Engineer: A tyrosine sits on a strand of our target, the Bet v I/Major latex protein domain-containing protein from Fagales. The binder is a nanobody, and each chain is numbered sequentially.

Target: MPVFGRLETEVAAKAPAYKFHEVNSKRIHETAKICPKYFQKIDLKEGEWGGEGSVTCWYFVIDGKAVMSREILEKVDNENQSVTYNVIGGVLKETYQSFKFIVQAIPKDEGSLVRWTLIYEKLNVDVPDPNAMLQFGTDVTAEIDAYLTQEELEKKTIA

Starting nanobody: QVQLVESGGGMVQPGGSLRLSCAASGFTFSSYFMSWVRRAPGKGPEWVSTISGDGGGAYYADSVKGRFTISRDNAKNTLYLQMNSLKPEDTALYYCARVDWGESFTEASLYWGQGTQVTVSS

Computed backbone of the complex, before any changes:
């Protein structure tokens, strides 16, 4: 099995793409409020929220395990509504030499597609592909979509 | 001043049920994931279940999946574990734990209560 790999999935969503991109770029600090099912907190360690080069620590549950990931926000591409995170510490670095997440929100006639791309180098050939992390991305996207839909409804019904 | 106080343990026959409670104080309960951990006689701690701060996500060890249900009441600052179809293997001291990550990425810490004993025997 190769040590270098790439996994990708697309998740259909009801919320428009620009709202997803806001969550993934400008609203990172709200992630535990938006996805409380999966995230306990996100800490800013260096730079500013949503700034390229900023360092954040993410505290979340995956497969029943409370874990942490330390990440650099490597790129914010507002034209393509894409963000790239480079993992520099935490649970993934125990099994991967390098690991990046790319999240792109793609406009559709109704709603959007959210594309998750994982790019990684395994520490050795026996390391499995990170399908659990890809599924986590899918699950998180569904929760963000539900939150954004409810958030929009609440704005319309506030007197 | 974090305090976690477990209750609801006892002796039951195999196949029986118990409901554990954990009263929490000294912190903003709804902001934290909470866990149940158990320690069987002569064994180290074993993770049982975790629930997200809002109660929307619940996670279970394979050994208890389908038999135990974790829940919380954030208005009462109380964590629960409903244990059904109990087996002798479930005999342990059950702890309520607050999930709290340390500043080091290689370290996770838990605040623990004193525990409540569950004994499953004929």
């Amino acid at each position: 099995m190769p040590v270098f790999g790439r996994l990708e999935t697309e998740v259909a969503a009801k919320a428009p793409a620009y709202k997803f991109h806001e969550v993934n770029s400008k609203r990172i600090h709200e992630t535990a409020k938006i996805c409380p099912k999966y995230f306990q907190k996100i800490d800013l360690k260096e730079g500013e929220w949503g700034g390229e080069g900023s360092v954040t620590c993410w505290y979340f549950v995956i497969d029943g395990k409370a874990v942490m990931s330390r990440e650099i926000l490597e790129k914010v591409d507002n034209e393509n509504q894409s963000v790239t995170y480079n993992v520099i510490g935490g649970v993934l670095k125990e099994t991967y030499q390098s690991f990046k997440f790319i999240v792109q929100a793609i406009p559709k006639d109704e709603g959007s597609l959210v594309r998750w791309t994982l790019i990684y180098e395994k520490l050795n050939v026996d390391v499995p592909d990170p399908n659990a992390m890809l599924q986590f991305g899918t699950d998180v996207t569904a929760e963000i979509d539900a939150y954004l839909t409810q958030e929009e409804l609440e704005k319309k019904t506030i007197a | 001043q974090v305090q976690l106080v477990e209750s609801g343990g006892g002796m039951v026959q195999p196949g029986g049920s118990l409901r554990l409670s954990c009263a929490a104080s000294g912190f903003t309960f709804s902001s934290y994931f909470m866990s149940w951990v158990r320690r069987a006689p002569g064994k180290g701690p074993e993770w049982v279940s975790t629930i997200s701060g809002d109660g929307g996500g619940a996670y279970y060890a394979d050994s208890v999946k389908g038999r135990f249900t974790i829940s919380r009441d954030n208005a009462k600052n109380t964590l629960y574990l409903q244990m059904n179809s109990l087996k002798p293997e479930d005999t342990a001291l059950y702890y309520c734990a607050r999930v709290d990550w340390g500043e080091s990425f290689t370290e996770a810490s838990l605040y623990w209560g004193q525990g409540t004993q569950v004994t499953v025997s004929s």

Analyst: All structures and binding outcomes here are computed predictions, not measurements.

Engineer: Would F33L+Y59F in the nanobody help or hurt?

Analyst: Hurt, by prediction. The edits remove a ring from CDR1 and a hydroxyl from CDR2. Neither this design nor the start docks reliably, so contacts offer no explanation. The start remains the incumbent.

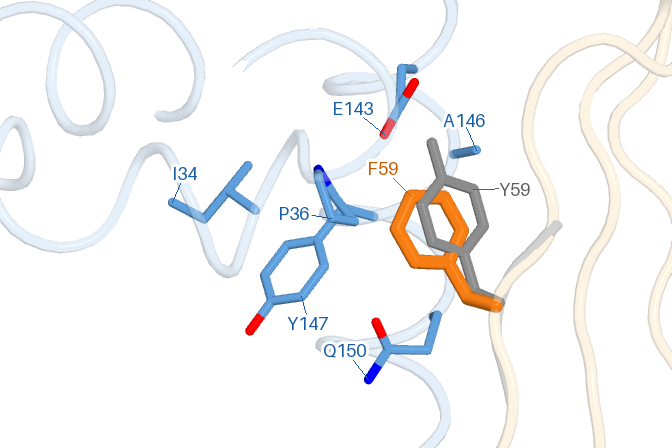
Binder edit Y59F is shown with target residues including Pro36, Glu143 and Tyr147, the old side chain gray, the new orange and the target's blue. The close-ups each come from a single predicted structure, whose polar contacts are dashed; a bond that most other predictions lack is treated as absent in the text.

Engineer: Does W101F outperform the incumbent?

Analyst: Yes, it is predicted to, and it carries forward. The nanobody now has a well-defined placement, with Phe101 in CDR3 against target Gln40, Tyr59, Phe60, Ala66 and Val67. This largely nonpolar patch may accommodate a single ring better than tryptophan's fused pair.

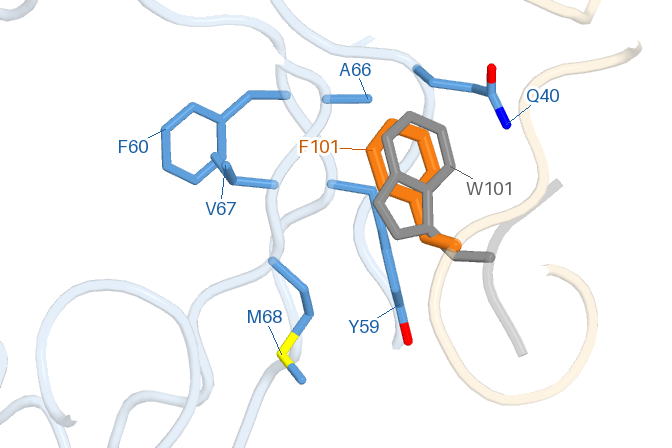
W101F is shown with target Gln40, Tyr59, Phe60, Ala66, Val67 and Met68.

Engineer: How does G57A stack up?

Analyst: Behind the incumbent in predicted binding. Gly57 in CDR2 grazes target Lys37, and with alanine the placement becomes uncertain. The loop may need glycine's backbone freedom.

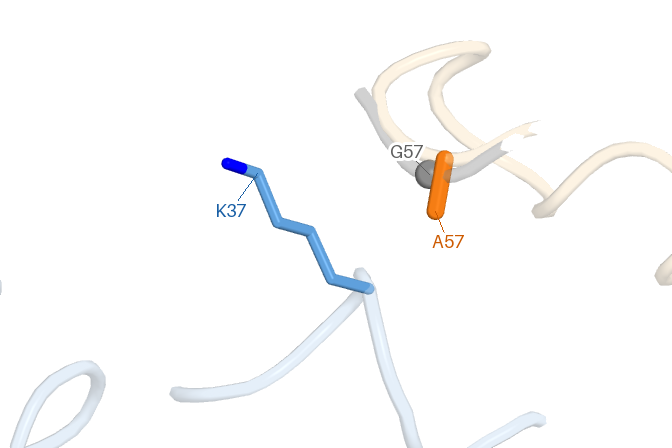
G57A is shown with target Lys37.

Engineer: Is D54I a stronger binder?

Analyst: No, it is modelled as weaker. Asp54 in CDR2 rests against target Pro36, while the isoleucine design finds no dependable fit. A nonpolar neighbour need not call for a nonpolar side chain.

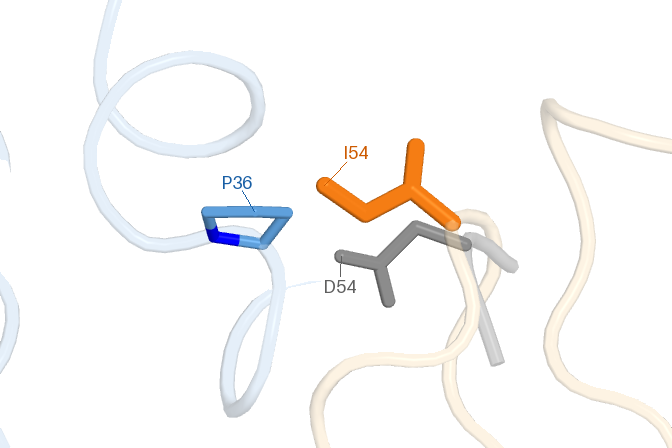
D54I is shown with target Pro36.

Engineer: Would swapping the incumbent for S52F improve our hit?

Analyst: No, a large predicted setback. Ser52 in CDR2 tucks against target Lys37, and phenylalanine leaves the docking unresolved, probably because the ring has no room there.

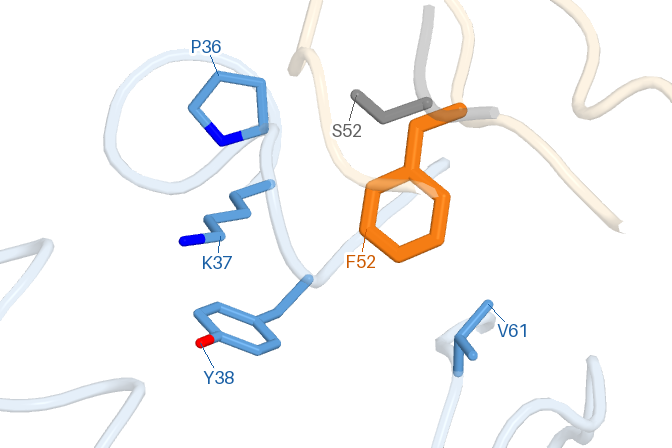
S52F is shown with target Pro36, Lys37, Tyr38 and Val61.

Engineer: Would F105L help or hurt?

Analyst: Neither, really, in the prediction, so the incumbent stays. Phe105 in CDR3 has no consistent partner, and leucine only brushes target Met68. Trading one hydrophobic group for another seems to matter little at this edge.

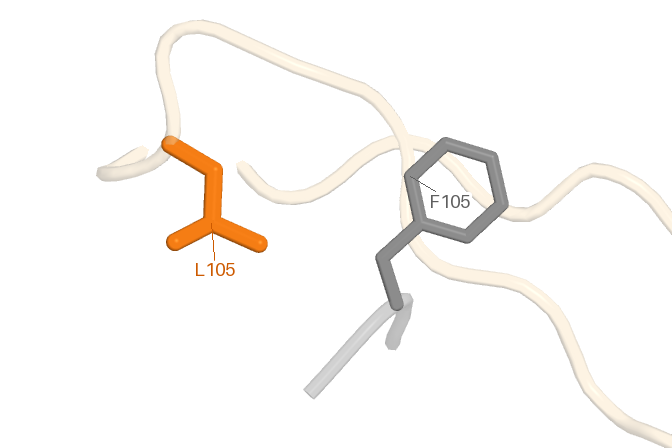
F105L is shown with no target residue close enough to draw.

Engineer: Does D54L outperform the incumbent?

Analyst: No, it is expected to underperform. Aspartate's contact with target Pro36 again gives way to an uncertain complex. Both leucine and isoleucine fall behind, which suggests that this position prefers something shorter or more polar.

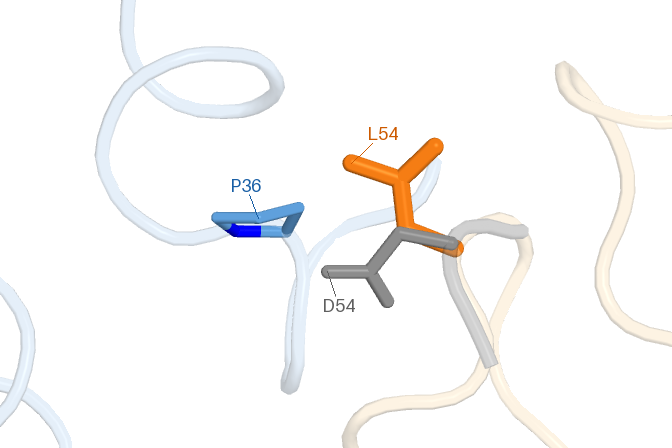
D54L is shown with target Pro36.

Engineer: Where does S52R+G56A stand against the incumbent?

Analyst: Far behind, as computed. Binder Ser52 leans on target Lys37 and Gly56 skims it, but the edited design has no reliable placement. A long, positive arginine could crowd and repel that lysine, though the glycine edit may contribute too.

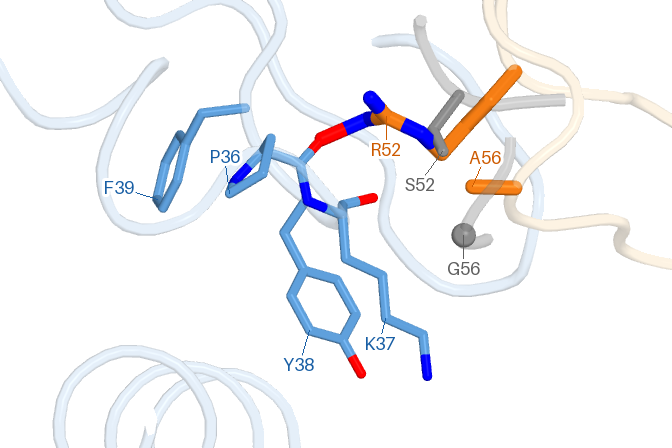
S52R+G56A is shown with target Pro36, Lys37, Tyr38 and Phe39.

Engineer: Does V99I bind more strongly?

Analyst: No, it is predicted to be about equivalent, and valine stays. Val99 in CDR3 lightly meets target Gln40 and Ala66. The larger isoleucine sits more firmly on Ala66, but binder Phe101 loses its contact with target Phe60, so the changes may cancel.

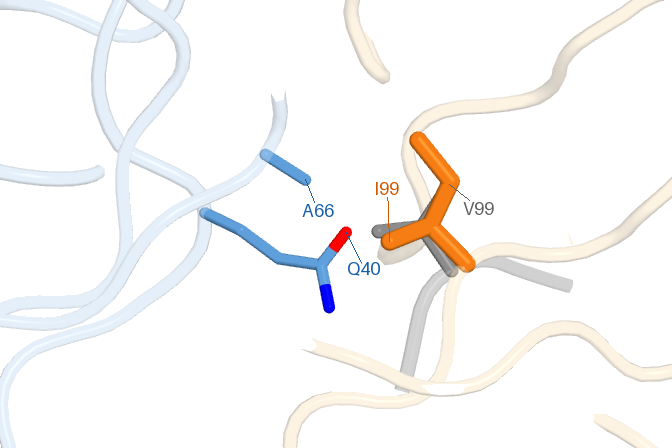
V99I is shown with target Gln40 and Ala66.

Engineer: Would switching to S31K be an improvement?

Analyst: No, it is modelled as a lateral change and is not kept. Serine and lysine at this CDR1 position both just reach target Gln40, so the added charge apparently finds no useful partner.

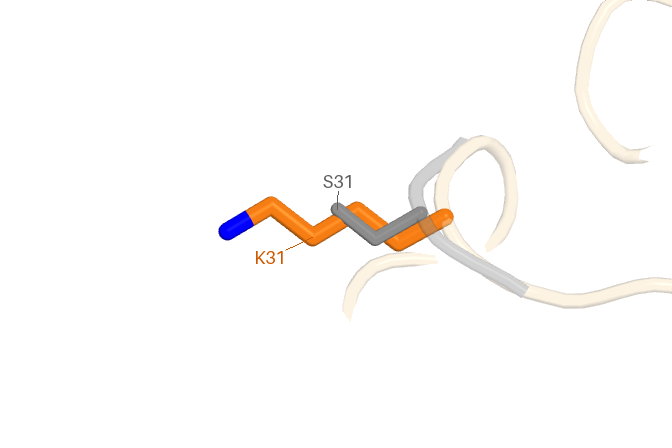
S31K is shown with no target residue close enough to draw.

Engineer: Would F101V help or hurt the interaction?

Analyst: Hurt badly, the prediction says. Binder Phe101 covers the patch around target Tyr59, Phe60 and Val67, whereas valine yields no settled complex. With tryptophan also behind, size looks important: valine may underfill a space that tryptophan overfills.

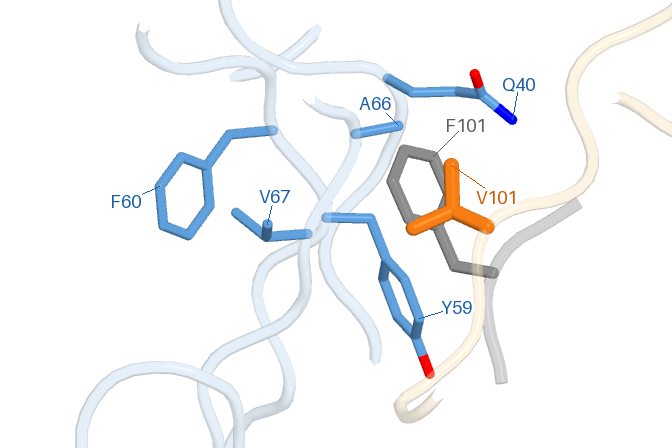
F101V is shown with target Gln40, Tyr59, Phe60, Ala66 and Val67.

Engineer: Does G57Q+V99Y beat the incumbent?

Analyst: No, it falls far short in computed binding. Binder Gly57 lies lightly on target Lys37, as binder Val99 does on target Gln40 and Ala66. Enlarging both leaves the placement uncertain. Crowding is plausible, but neither edit's share can be separated.

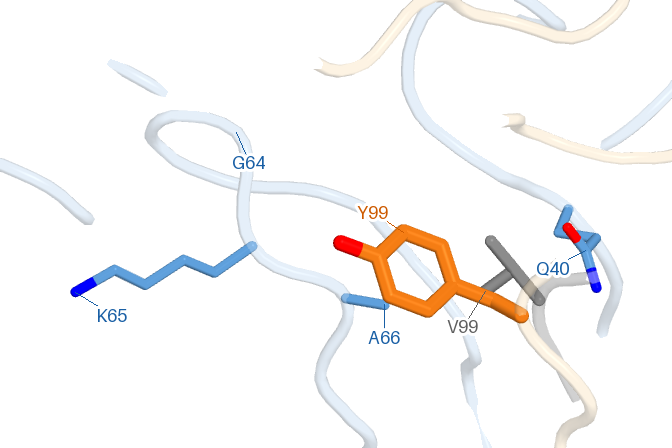
V99Y is shown with target Gln40, Gly64, Lys65 and Ala66.

Engineer: How does F33Q compare?

Analyst: Far behind in the prediction. Phe33 in CDR1 nestles among target Lys37, Tyr38, Phe39, Gln40 and Val61, and its backbone hydrogen bonds to Gln40. The glutamine design does not dock convincingly. It could in principle make the same backbone bond, so the ring's broad nonpolar surface is the likelier loss.

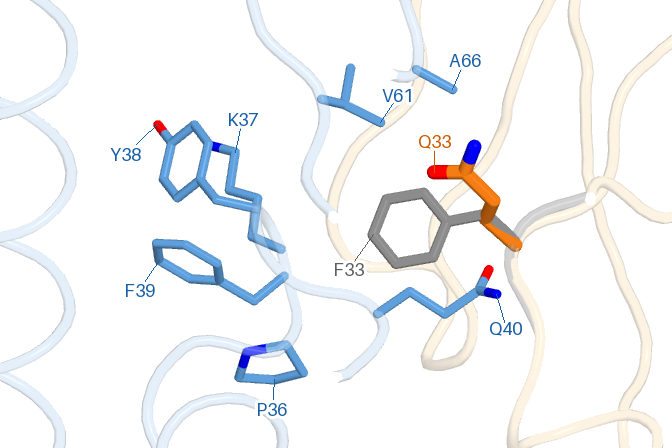
F33Q is shown with target residues including Lys37, Tyr38, Phe39, Gln40 and Val61.

Engineer: Is S31G+F33D stronger than the incumbent?

Analyst: No, it is predicted to be much weaker. No dependable arrangement replaces binder Phe33's seat or binder Ser31's faint contact with target Gln40. Burying a charge where the ring sat is probably costly, although the two edits are not tested separately.

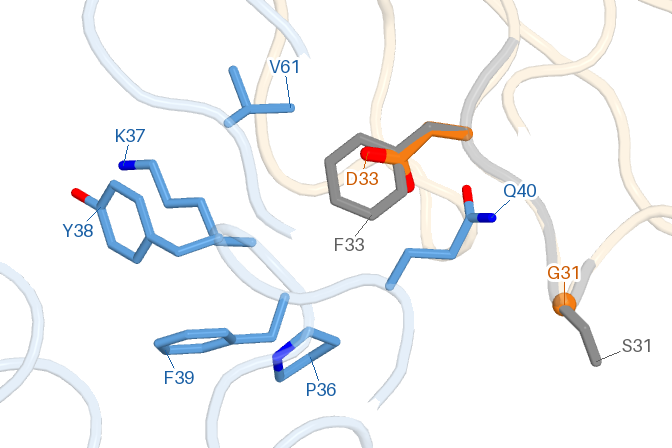
S31G+F33D is shown with target residues including Tyr38, Phe39, Gln40 and Val61.

Engineer: Would adopting G102S+T106S improve our hit?

Analyst: Yes, a large predicted improvement, and it becomes the incumbent. In CDR3, Gly102 grazes target Tyr59, and serine adds a light touch on Met68. Binder Thr106 has no regular partner, but Ser106 pairs backbone to backbone with target Met68, hydrogen bonds to Glu94 and the backbone of Gly90, and fits against Gly90 and Val91. Shedding threonine's methyl may let the hydroxyl approach, or Ser102 may reshape the loop. The credit belongs to the pair.

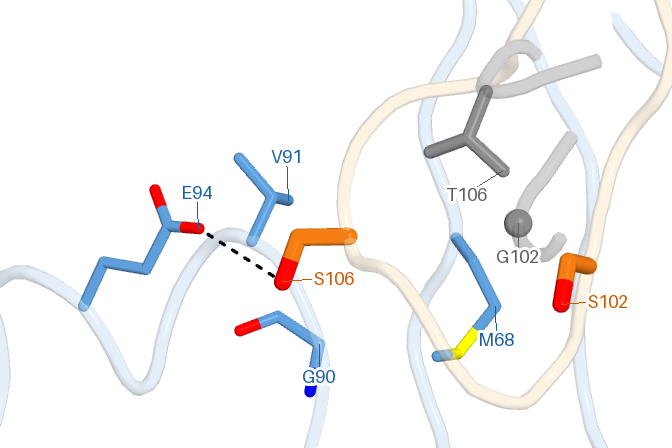
G102S+T106S is shown with target Met68, Gly90, Val91 and Glu94.

Engineer: Would F105Q help or hurt?

Analyst: Help, by prediction, and it is kept. Both side chains only brush target Met68, but binder Glu103 gains contact with target Lys45 and a hydrogen bond from its backbone to target Tyr59. The effect looks indirect. A polar residue here may settle the loop better than phenylalanine or leucine, though leucine appears only in an earlier background.

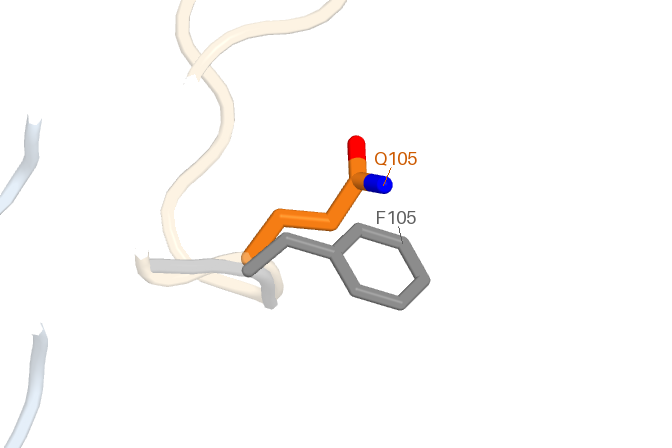
F105Q is shown with no target residue close enough to draw.

Engineer: Which design ranks best overall?

Analyst: The one carrying W101F+G102S+F105Q+T106S. It is predicted to bind far better than the start, with a confidently modelled interface.

Its sequence: QVQLVESGGGMVQPGGSLRLSCAASGFTFSSYFMSWVRRAPGKGPEWVSTISGDGGGAYYADSVKGRFTISRDNAKNTLYLQMNSLKPEDTALYYCARVDFSESQSEASLYWGQGTQVTVSS

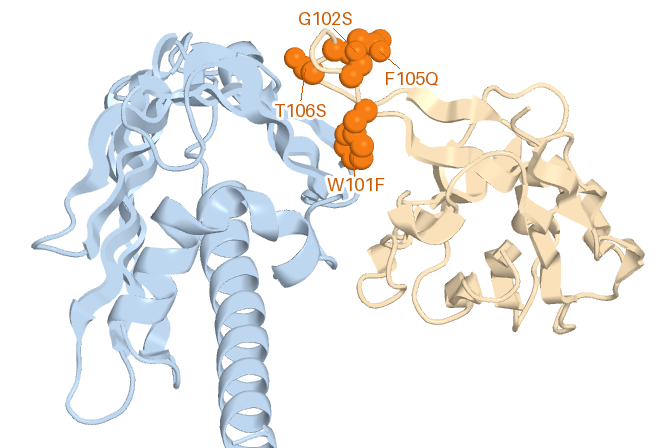
The final complex is shown with the target pale blue, the binder pale orange and the side chains that differ from the start as orange spheres.

Engineer: What does this target want from a binder?

Analyst: The predictions favor two phenylalanine anchors: binder Phe33 against target Tyr38, Phe39, Gln40 and Val61, and binder Phe101 on the strands around target Tyr59 and Val67.

Polar contacts extend that core. Binder Glu103 forms salt bridges with target Lys45 and Arg70, while binder Ser106 and Ala108 pair their backbones with target Met68 and Ala66. In this loop, the predictions favor serines at 102 and 106 together, and glutamine at 105.

Beside target Pro36 and Lys37, they favor a compact CDR2 with Ser52, Asp54 and Gly57. Binder Tyr59 hydrogen bonds to that lysine's backbone and framework Trp47 rests on target Gly64, though no design isolates either role. Lysine at binder position 31 and isoleucine at 99 appear tolerated without benefit. The binder changes to avoid, on these predictions, are bulk at 52 or 57, branched hydrophobic side chains at 54, loss of the ring at 33, and either tryptophan or valine at 101.